The target is a pyrin domain-containing protein from Pelobates.

Target sequence: MARTTRGLILSALEDLLEVDFRRFKNHLNDATIITGFGPIPRGRLENADRMDTANIVYNHFSERNSLIATIITLEAIDQRSLADRLRNEIPANYQADLR

Starting binder, a nanobody numbered sequentially along its chain: QVQLVETGGGLVQAGGSLRLSCAASGNIVSTYDMGWFRQAPGKQRELVAAILPEGLTLYADSVKGRFTISRDNTKGSVYLQMNSLKPEDTAVYYCAAGDPRGGDDEFDYWGRGTQVTVSS

This is the structural model for those sequences.
């Protein structure tokens, strides 16, 4: 089954414990994760569940950037196993469109 | 504008090593997605490795543990260290670059490629 970028983000957030999910949201608010994209405001995040947060990240960073921002944020909160699993899914999405 | 020039290809025996270099014009190696693709005769071009501005590295399953991508922001160059080479690594290797700030980024800039041939 093919996975969407939004679905990959959500799947990773569903695997976070509640304390780590709060750390994830705090990092999105506190940091510039990708140059050119500002932090996500606290008001958007504070009551967002995992599905809401996946949508917010996807819309804030756009497709390629949303997945990369998720991986970087997971690494920043010491969730390296989840980050590595997402990293392993990316090469299939980087197919060369050389037509 | 953006120009990419690959060097370091050649003929090597199986089990050997090669290091590919990509000289990029402009100061893009720290701000663009940089990657190595390869294309063997009769096959589709495939991503081998990428290094992103944020420092994240990505590898195809077929090369994990054997190839290492790196960059030198001062020289404006990207490298692919290829160890434990196999005959199936034989291909033309292309350096590619894409600006991630466009959102749905593909690799828009391509070098001419460098031939890597691994003999048995």
């Amino acid at each position: 089954m093919a996975r969407t970028t939004r679905g990959l983000i959500l799947s990773a957030l569903e695997d976070l414990l509640e304390v780590d999910f709060r750390r994830f949201k705090n990092h999105l608010n506190d940091a510039t994760i990708i140059t050119g994209f500002g932090p996500i405001p606290r008001g958007r995040l504070e009551n967002a569940d995992r599905m809401d947060t996946a949508n917010i990240v996807y819309n804030h960073f756009s497709e390629r950037n949303s997945l990369i921002a998720t991986i970087i944020t997971l690494e920043a909160i010491d969730q390296r196993s989840l980050a590595d699993r997402l990293r392993n899914e990316i090469p299939a999405n980087y197919q060369a469109d050389l037509r | 504008q953006v120009q990419l020039v690959e060097t370091g290809g050649g003929l090597v025996q199986a089990g050997g090593s090669l290091r590919l270099s990509c000289a990029a014009s402009g100061n893009i190696v720290s701000t663009y997605d940089m990657g190595w693709f390869r294309q063997a005769p009769g096959k589709q071009r495939e991503l081998v490795a990428a290094i992103l501005p944020e420092g994240l590295t990505l590898y195809a399953d077929s090369v994990k543990g054997r190839f290492t991508i790196s960059r030198d922001n001062t020289k404006g160059s990207v490298y692919l260290q290829m160890n434990s080479l196999k005959p199936e690594d034989t291909a033309v290797y292309y350096c590619a670059a894409g600006d991630p700030r466009g959102g749905d980024d593909e690799f828009d800039y391509w070098g001419r490629g460098t031939q890597v041939t691994v003999s048995s």

The structures and the effect of each mutation all come from computational prediction, and none is measured.

Q: Round 1 tries D33T in the binder's CDR1, where Asp33 forms a salt bridge with the target's Arg64. Would you expect the result to be a stronger or weaker binder?

A: Weaker, by prediction. With Thr33, the binder cannot be placed on the target with any confidence. Threonine has no charge to pair with arginine, so losing the salt bridge is the likely cause. The starting design remains the template, the best design so far and the one on which the next mutation is made.

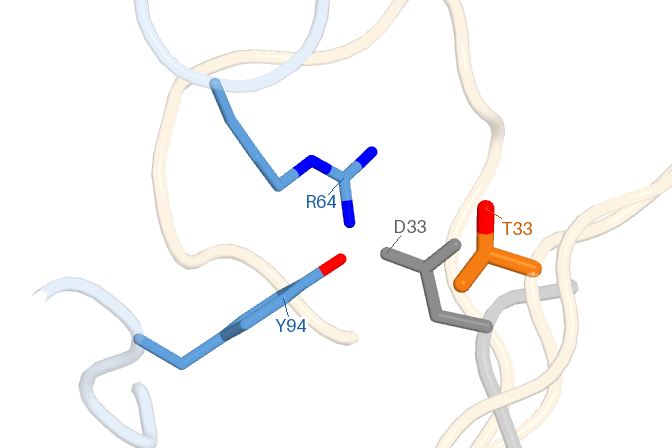
D33T beside the target's Arg64 and Tyr94, with the old side chain in gray, the new one in orange and target residues in blue. The close-ups each come from a single predicted structure, whose polar contacts are dashed; the discussion ignores those that don't recur across predictions.

Q: Round 2 makes D33N, replacing the same partner of the target's Arg64 with its amide counterpart. True or false: the binder is no longer predicted to bind as well as the template.

A: True, it is predicted to bind less well, and again no reliable bound arrangement emerges. Asparagine has nearly the shape of aspartate but is neutral, which suggests that the charge itself matters. Asp33 stays.

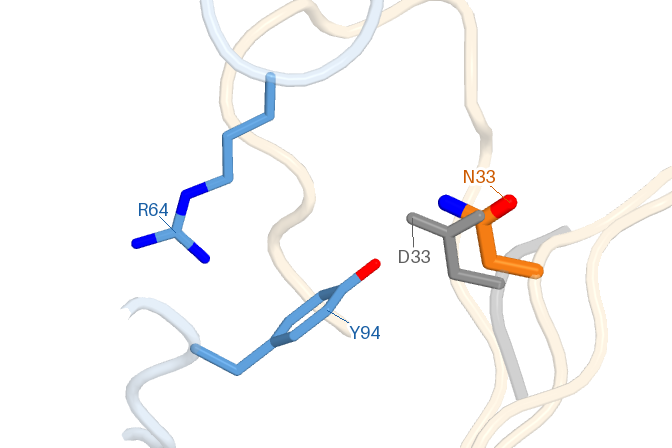
D33N, shown with Arg64 and Tyr94 of the target.

Q: Round 3 turns to CDR3, where the binder's Asp105 only grazes the target's Arg64. Is the binder predicted to bind better with D105F?

A: Yes, far better in the prediction. Phe105 lies against the target's Glu63, Arg64, Leu67, Ile90, Asn93 and Tyr94, and the binder's Gly103 gains a backbone-to-backbone hydrogen bond with Glu63. The ring probably fills a partly hydrophobic site that aspartate leaves vacant, and removing a negative charge near Glu63 may also help. D105F joins the template.

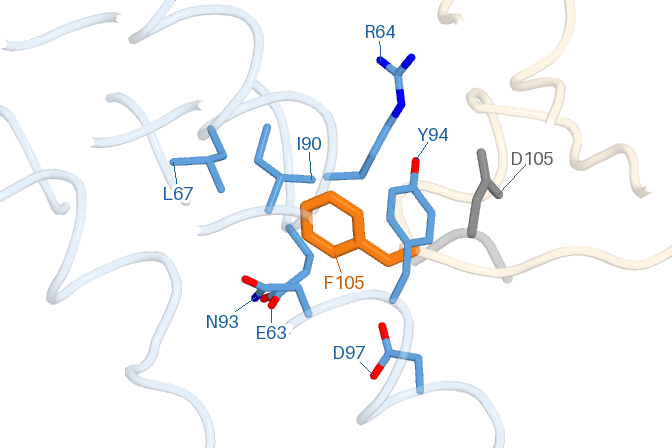
D105F among the target's Glu63, Arg64, Leu67, Ile90, Asn93 and Tyr94, with the old binder laid onto the new pose.

Q: Round 4 changes the binder's neighboring Asp104, which has only faint contact with the target's Glu63 and Arg64. Does the D104G variant enhance predicted binding?

A: No, predicted binding is essentially unaltered. Gly104 just brushes Arg64. The aspartate seems to contribute little, so removing its side chain costs little. The template keeps Asp104.

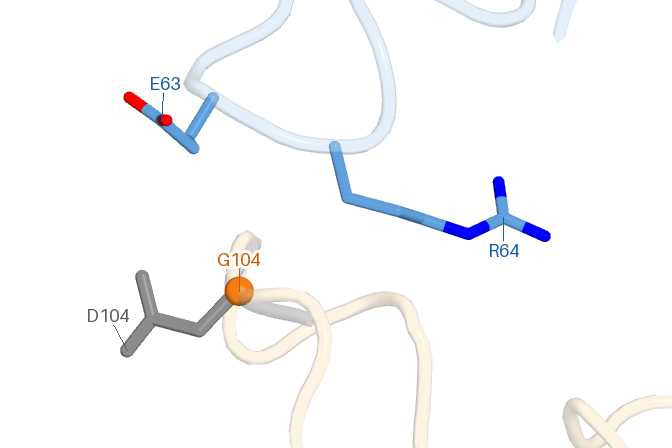
D104G near the target's Glu63 and Arg64.

Q: Round 5 concerns Leu52 in the binder's CDR2, which rests against the target's Ile68. If L52R were made, would you expect a stronger or weaker binder?

A: Much weaker, according to the prediction, which finds no dependable way to seat the binder. Arginine probably spoils a hydrophobic match with Ile68, and it may also bring positive charge too near the target's Arg64. Leu52 is retained.

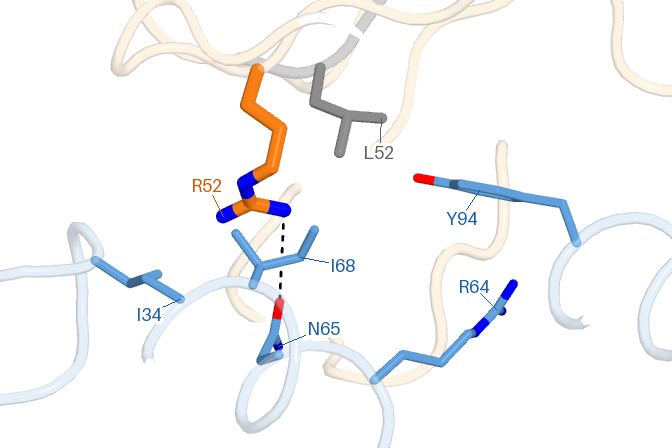
L52R with the target's Ile34, Arg64, Asn65, Ile68 and Tyr94.

Q: Round 6 returns to the binder's Asp104, at the fringe of the target's Glu63 and Arg64. True or false: with D104S, predicted binding falls below that of the template.

A: False; it is predicted to bind about as well. Ser104 makes the same glancing contacts. With glycine and serine both tolerated, this side chain appears to matter little to the interface. The template is unchanged.

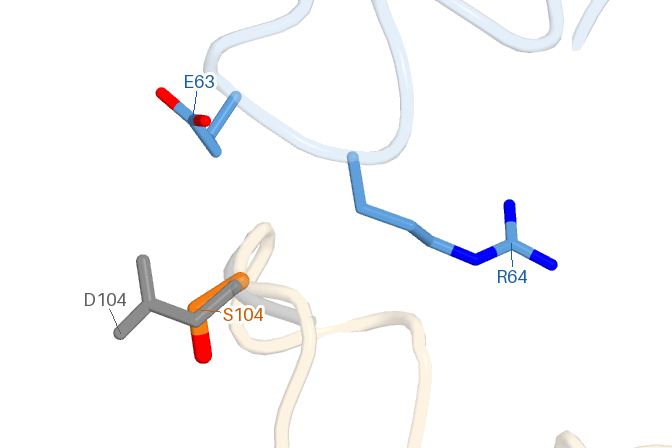
D104S next to Glu63 and Arg64 of the target.

Q: Round 7 repeats D33N, now with Phe105 present. In this template, the binder's Asp33 has both its salt bridge to the target's Arg64 and a hydrogen bond to the target's Tyr94. Is the binder expected to bind better with the mutation?

A: No, it is expected to bind worse. This time a bound arrangement is predicted, in which Asn33 hydrogen-bonds to Arg64 but has neither the salt bridge nor the bond to Tyr94. Elsewhere, the binder's Leu47 and Glu54 lose contact with the target's Tyr94 and Ile34, respectively, and its Pro100 loses a backbone hydrogen bond to the target's Asn65. Phe105 may help hold the complex together, but a neutral hydrogen bond seems a poor substitute for the charge pair. Asp33 stays.

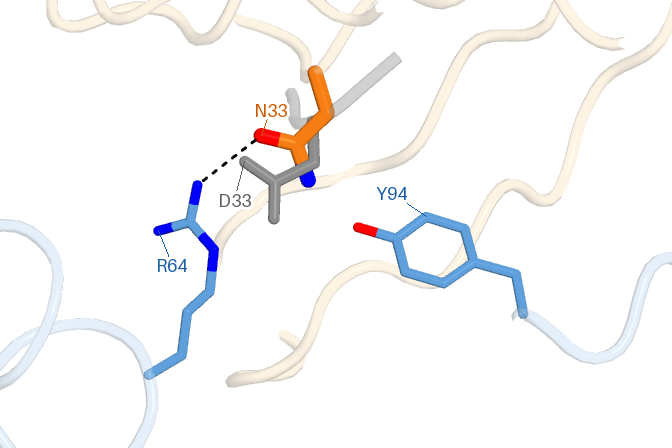
D33N in the Phe105 template, with the target's Arg64 and Tyr94.

Q: Round 8 alters the binder's Phe105, whose ring meets the target's Glu63, Arg64, Leu67, Ile90, Asn93 and Tyr94. Does the F105V variant enhance modelled binding?

A: No, it reduces modelled binding. Val105 reaches only Arg64 and Tyr94, and a new contact between the binder's Leu56 and the target's Arg87 does not make up the difference. Valine is hydrophobic but apparently too short to fill the site. The template keeps Phe105.

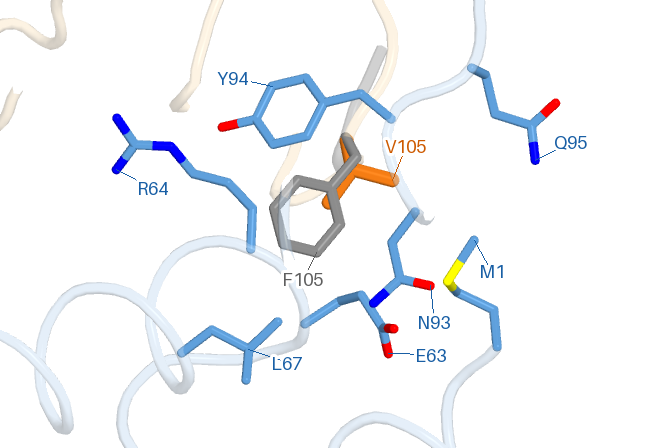
F105V with target residues including Glu63, Arg64, Leu67, Asn93 and Tyr94.

Q: Round 9 makes F105E, exchanging the same ring, with its contacts to the target's Leu67, Ile90 and their neighbors, for an acidic side chain. Would you predict a stronger or weaker binder?

A: Weaker, as computed. Glu105 touches the target's Arg64, Asn93 and Tyr94 and makes a backbone-to-backbone hydrogen bond with Gln95, while the binder's Leu56 again picks up the target's Arg87. However, contact with Leu67 and Ile90 is lost, and the new carboxylate sits near the target's Glu63. Poorer packing and charge repulsion probably outweigh the gains, and the mutation is dropped.

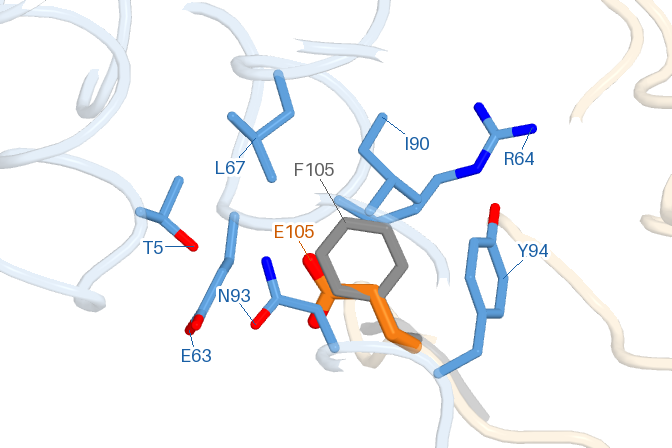
F105E amid the target's Glu63, Arg64, Leu67, Ile90, Asn93 and Tyr94.

Q: Round 10 moves to Glu54 in the binder's CDR2, which lies along the target's Ile34, Ile68 and Ile72 and forms a salt bridge with its Arg64. True or false: with E54D, the binder is no longer expected to bind as well as the template.

A: True, it is expected to bind less well. Asp54 keeps only the contact with Ile72. The binder's Leu56 also leaves the target's Ile68 and Ile71 for Arg87. Since the charge is unchanged, reach is the likely issue: glutamate's extra methylene seems to let it cover the isoleucines and still meet Arg64. Glu54 stays.

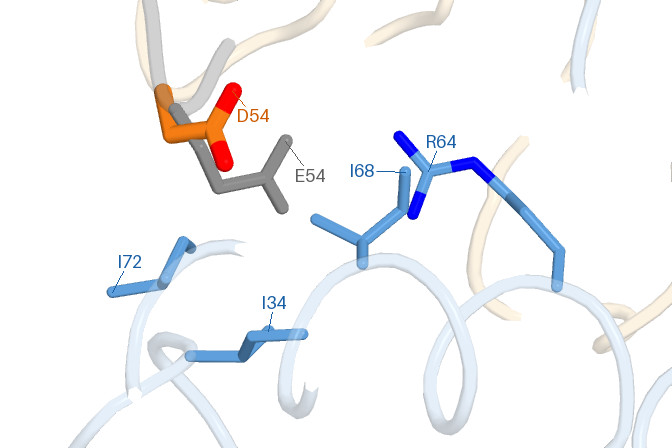
E54D with the target's Ile34, Arg64, Ile68 and Ile72.

Q: Round 11 puts an aromatic ring in place of the binder's Glu54, the residue spanning those target isoleucines and Arg64. Is predicted binding better with E54F?

A: No, predicted binding is far worse. Phe54 touches only Ile34, and the salt bridge is gone. The binder also loses Leu56's contact with the target's Ile71, Pro100's with Arg64 and Gly103's backbone bond with Glu63. Despite the hydrophobic neighbors, this position seems to need a flexible chain with an acidic tip. The template is unchanged.

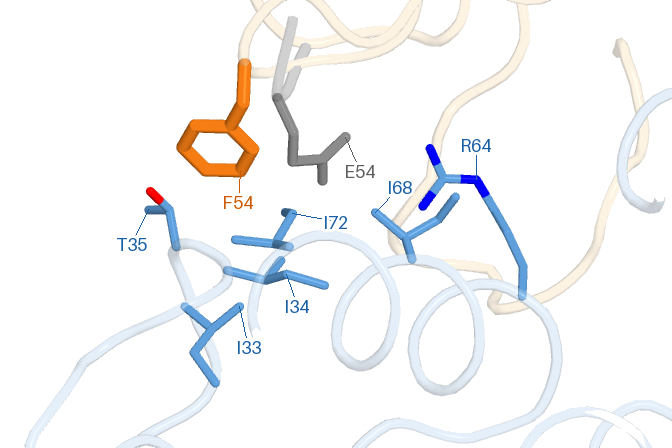
E54F alongside target residues including Ile34, Arg64, Ile68 and Ile72.

Q: Round 12 revisits the binder's Asp33, partner of the target's Arg64 and Tyr94. Does the D33W variant enhance computed binding?

A: No, it greatly reduces computed binding, and the complex is too uncertain for its contacts to be read. Like threonine and asparagine, tryptophan removes the negative charge, and its bulk may crowd the site as well. Asp33 is kept.

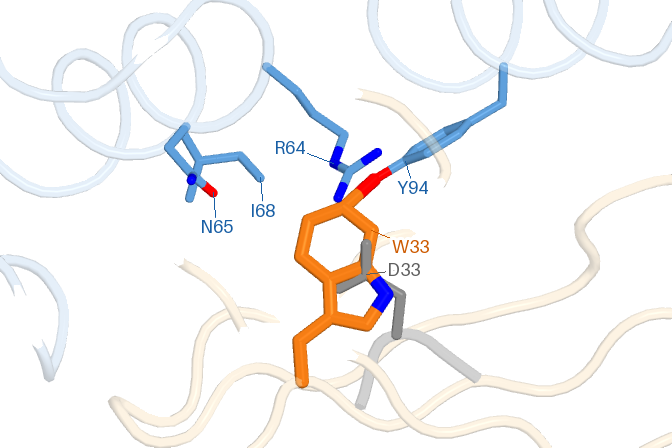
D33W with the target's Arg64, Asn65, Ile68 and Tyr94.

Q: Round 13 shortens Leu56 in the binder's CDR2, which sits on the target's Ile68 and Ile71. If L56V were made, would you expect a stronger or weaker binder?

A: Neither; the prediction is comparable to before. Val56 contacts the target's Ile72 and Arg87 instead. In the binder's CDR3, Pro100 loses its backbone bond to the target's Asn65, and Gly103 and Phe105 lose their links to the target's Glu63. The new packing may offset these losses, though the contacts alone do not explain the even result. The template keeps Leu56.

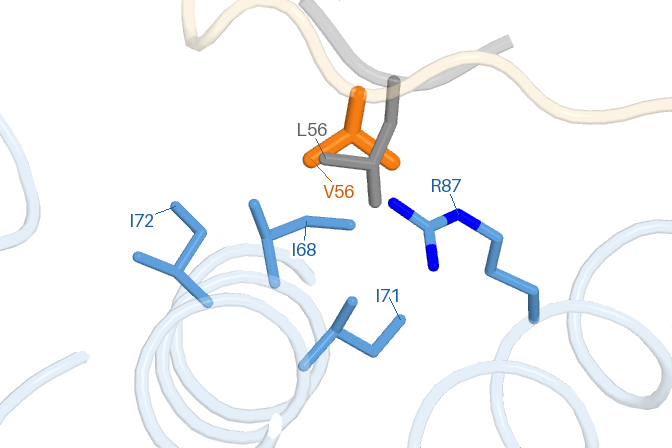
L56V against the target's Ile68, Ile71, Ile72 and Arg87.

Q: Round 14 changes Tyr59 in the binder's CDR2, which hardly reaches the target's Pro91. True or false: with Y59E, the binder is predicted to bind less well than the template.

A: False; predicted binding is about the same. Glu59 has equally little contact with Pro91. The position is probably too peripheral for even a change of size and charge to register. Tyr59 stays.

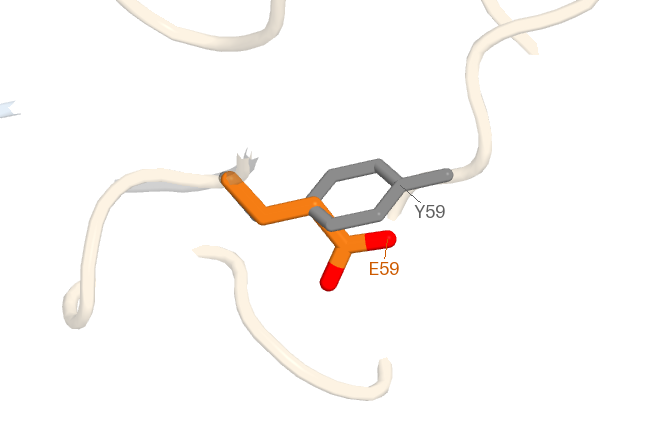
Y59E, with no target residue close enough to be drawn.

Q: Round 15 adds a hydroxyl to the binder's Phe105, nestled among the target's Glu63, Arg64, Leu67, Ile90, Asn93 and Tyr94. Is the binder predicted to bind better with F105Y?

A: Yes, it is predicted to bind better. Tyr105 gives up Leu67 and Ile90 but keeps the other contacts, hydrogen-bonds to Asn93, and reaches the target's Asp97 through packing and a backbone hydrogen bond. The binder's framework residues Arg45 and Leu47 gain backbone hydrogen bonds to the target's Gln95, and packing against Tyr94 passes from the binder's Leu47 to its Asp33. Tyrosine probably suits the site because it keeps the large ring that valine and glutamate lack while also engaging the polar residues nearby. F105Y enters the template.

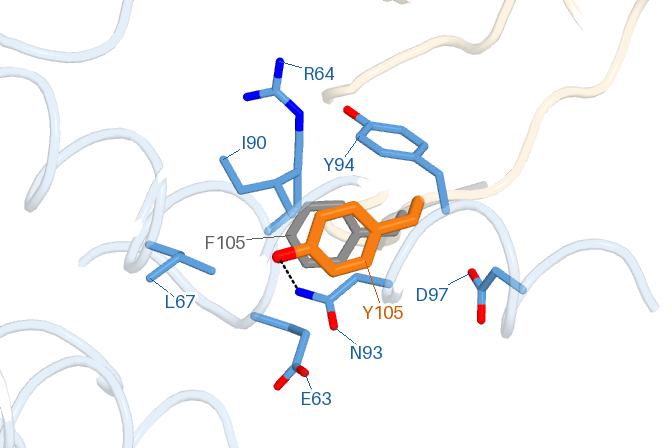
F105Y among the target's Glu63, Arg64, Leu67, Ile90, Asn93, Tyr94 and Asp97.

Q: Round 16 replaces Pro100 in the binder's CDR3, which leans on the target's Arg64. Does the P100G variant enhance predicted binding?

A: No, predicted binding is much as before. Gly100 loses the packing against Arg64 and makes a backbone hydrogen bond to the target's Asn65, a bond that proline also makes in earlier templates. The proline ring therefore seems dispensable, but removing it brings no gain, and Pro100 stays.

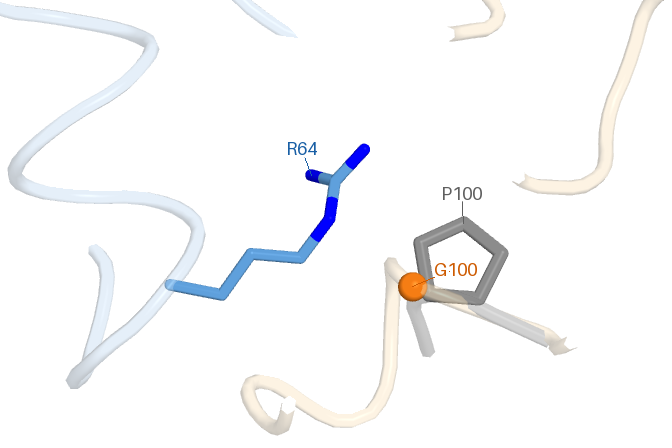
P100G beside the target's Arg64.

Q: Round 17 tries E54D on the Tyr105 template, where the binder's Glu54 still touches the target's Ile34, Ile68 and Ile72 and pairs with its Arg64. Would you expect a stronger or weaker binder?

A: Weaker, the prediction says. As in round 10, Asp54 retains only Ile72, and the binder's Leu56 gains contact with the target's Arg87. The repeat supports the idea that side-chain length matters here, whichever ring occupies position 105. The template keeps Glu54.

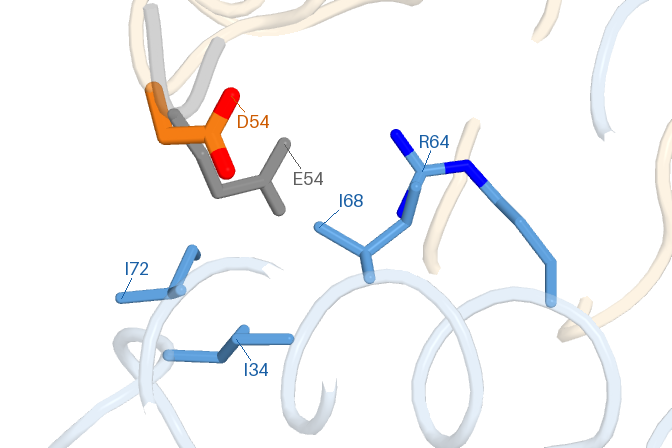
E54D in the Tyr105 template, with the target's Ile34, Arg64, Ile68 and Ile72.

Q: Round 18 trims Leu58 in the binder's CDR2, which presses against the target's Ile90 and Tyr94. True or false: with L58V, the binder is no longer predicted to bind as well as the template.

A: False; it is now predicted to bind better. Val58 keeps Ile90 and trades Tyr94 for the target's Pro91. Tyr94 now packs against the binder's Leu47 and Ala50 instead of Asp33, though its hydrogen bond with Asp33 is intact, and the binder's Glu106 gains contact with the target's Asp97. The smaller side chain may leave room for Tyr94 to settle against the binder. L58V is carried forward.

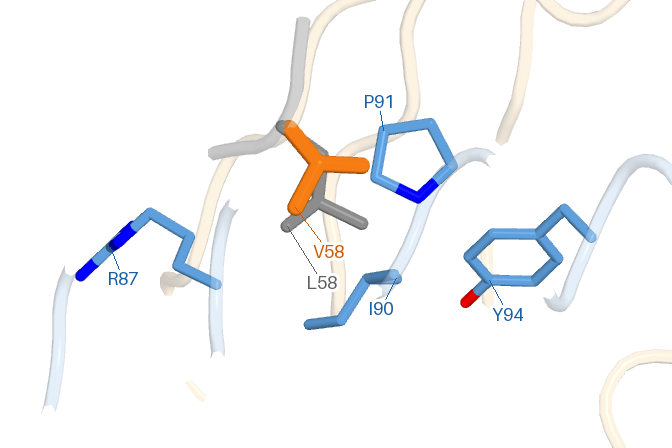
L58V with the target's Arg87, Ile90, Pro91 and Tyr94.

Q: Which design is best overall?

A: The design from round 18, which differs from the start by L58V and D105Y, the latter reached by way of phenylalanine. It is predicted to bind far better than the starting nanobody, although confidence in its modelled interface is only moderate.

Final sequence: QVQLVETGGGLVQAGGSLRLSCAASGNIVSTYDMGWFRQAPGKQRELVAAILPEGLTVYADSVKGRFTISRDNTKGSVYLQMNSLKPEDTAVYYCAAGDPRGGDYEFDYWGRGTQVTVSS

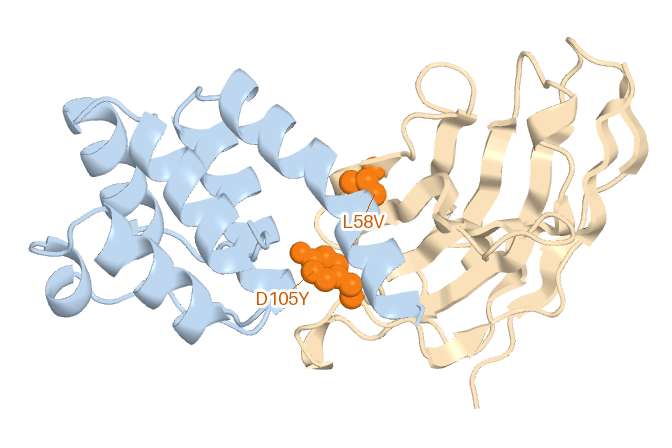
The whole final complex, with the target in pale blue, the binder in pale orange and the side chains changed by L58V and D105Y as orange spheres.

Q: What does this target want from a binder?

A: The predictions favor acidic side chains around the target's Arg64: aspartate at binder position 33, and at 54 a glutamate long enough to lie across the target's isoleucines as well. At binder position 105 they favor an aromatic ring beside the target's Arg64, Asn93 and Tyr94, with tyrosine the best of those tried. Hydrophobic CDR2 residues complete the fit, with Leu52 on the target's Ile68 and a compact valine at 58 by its Ile90 and Pro91. Leucine and valine fare alike at 56, and binder positions 59, 100 and 104 tolerate the mutations tried without benefit.

The predictions argue against removing the binder's charge at 33, shortening the acid at 54 or replacing it with a ring, putting arginine at 52, and leaving a small or acidic side chain at 105.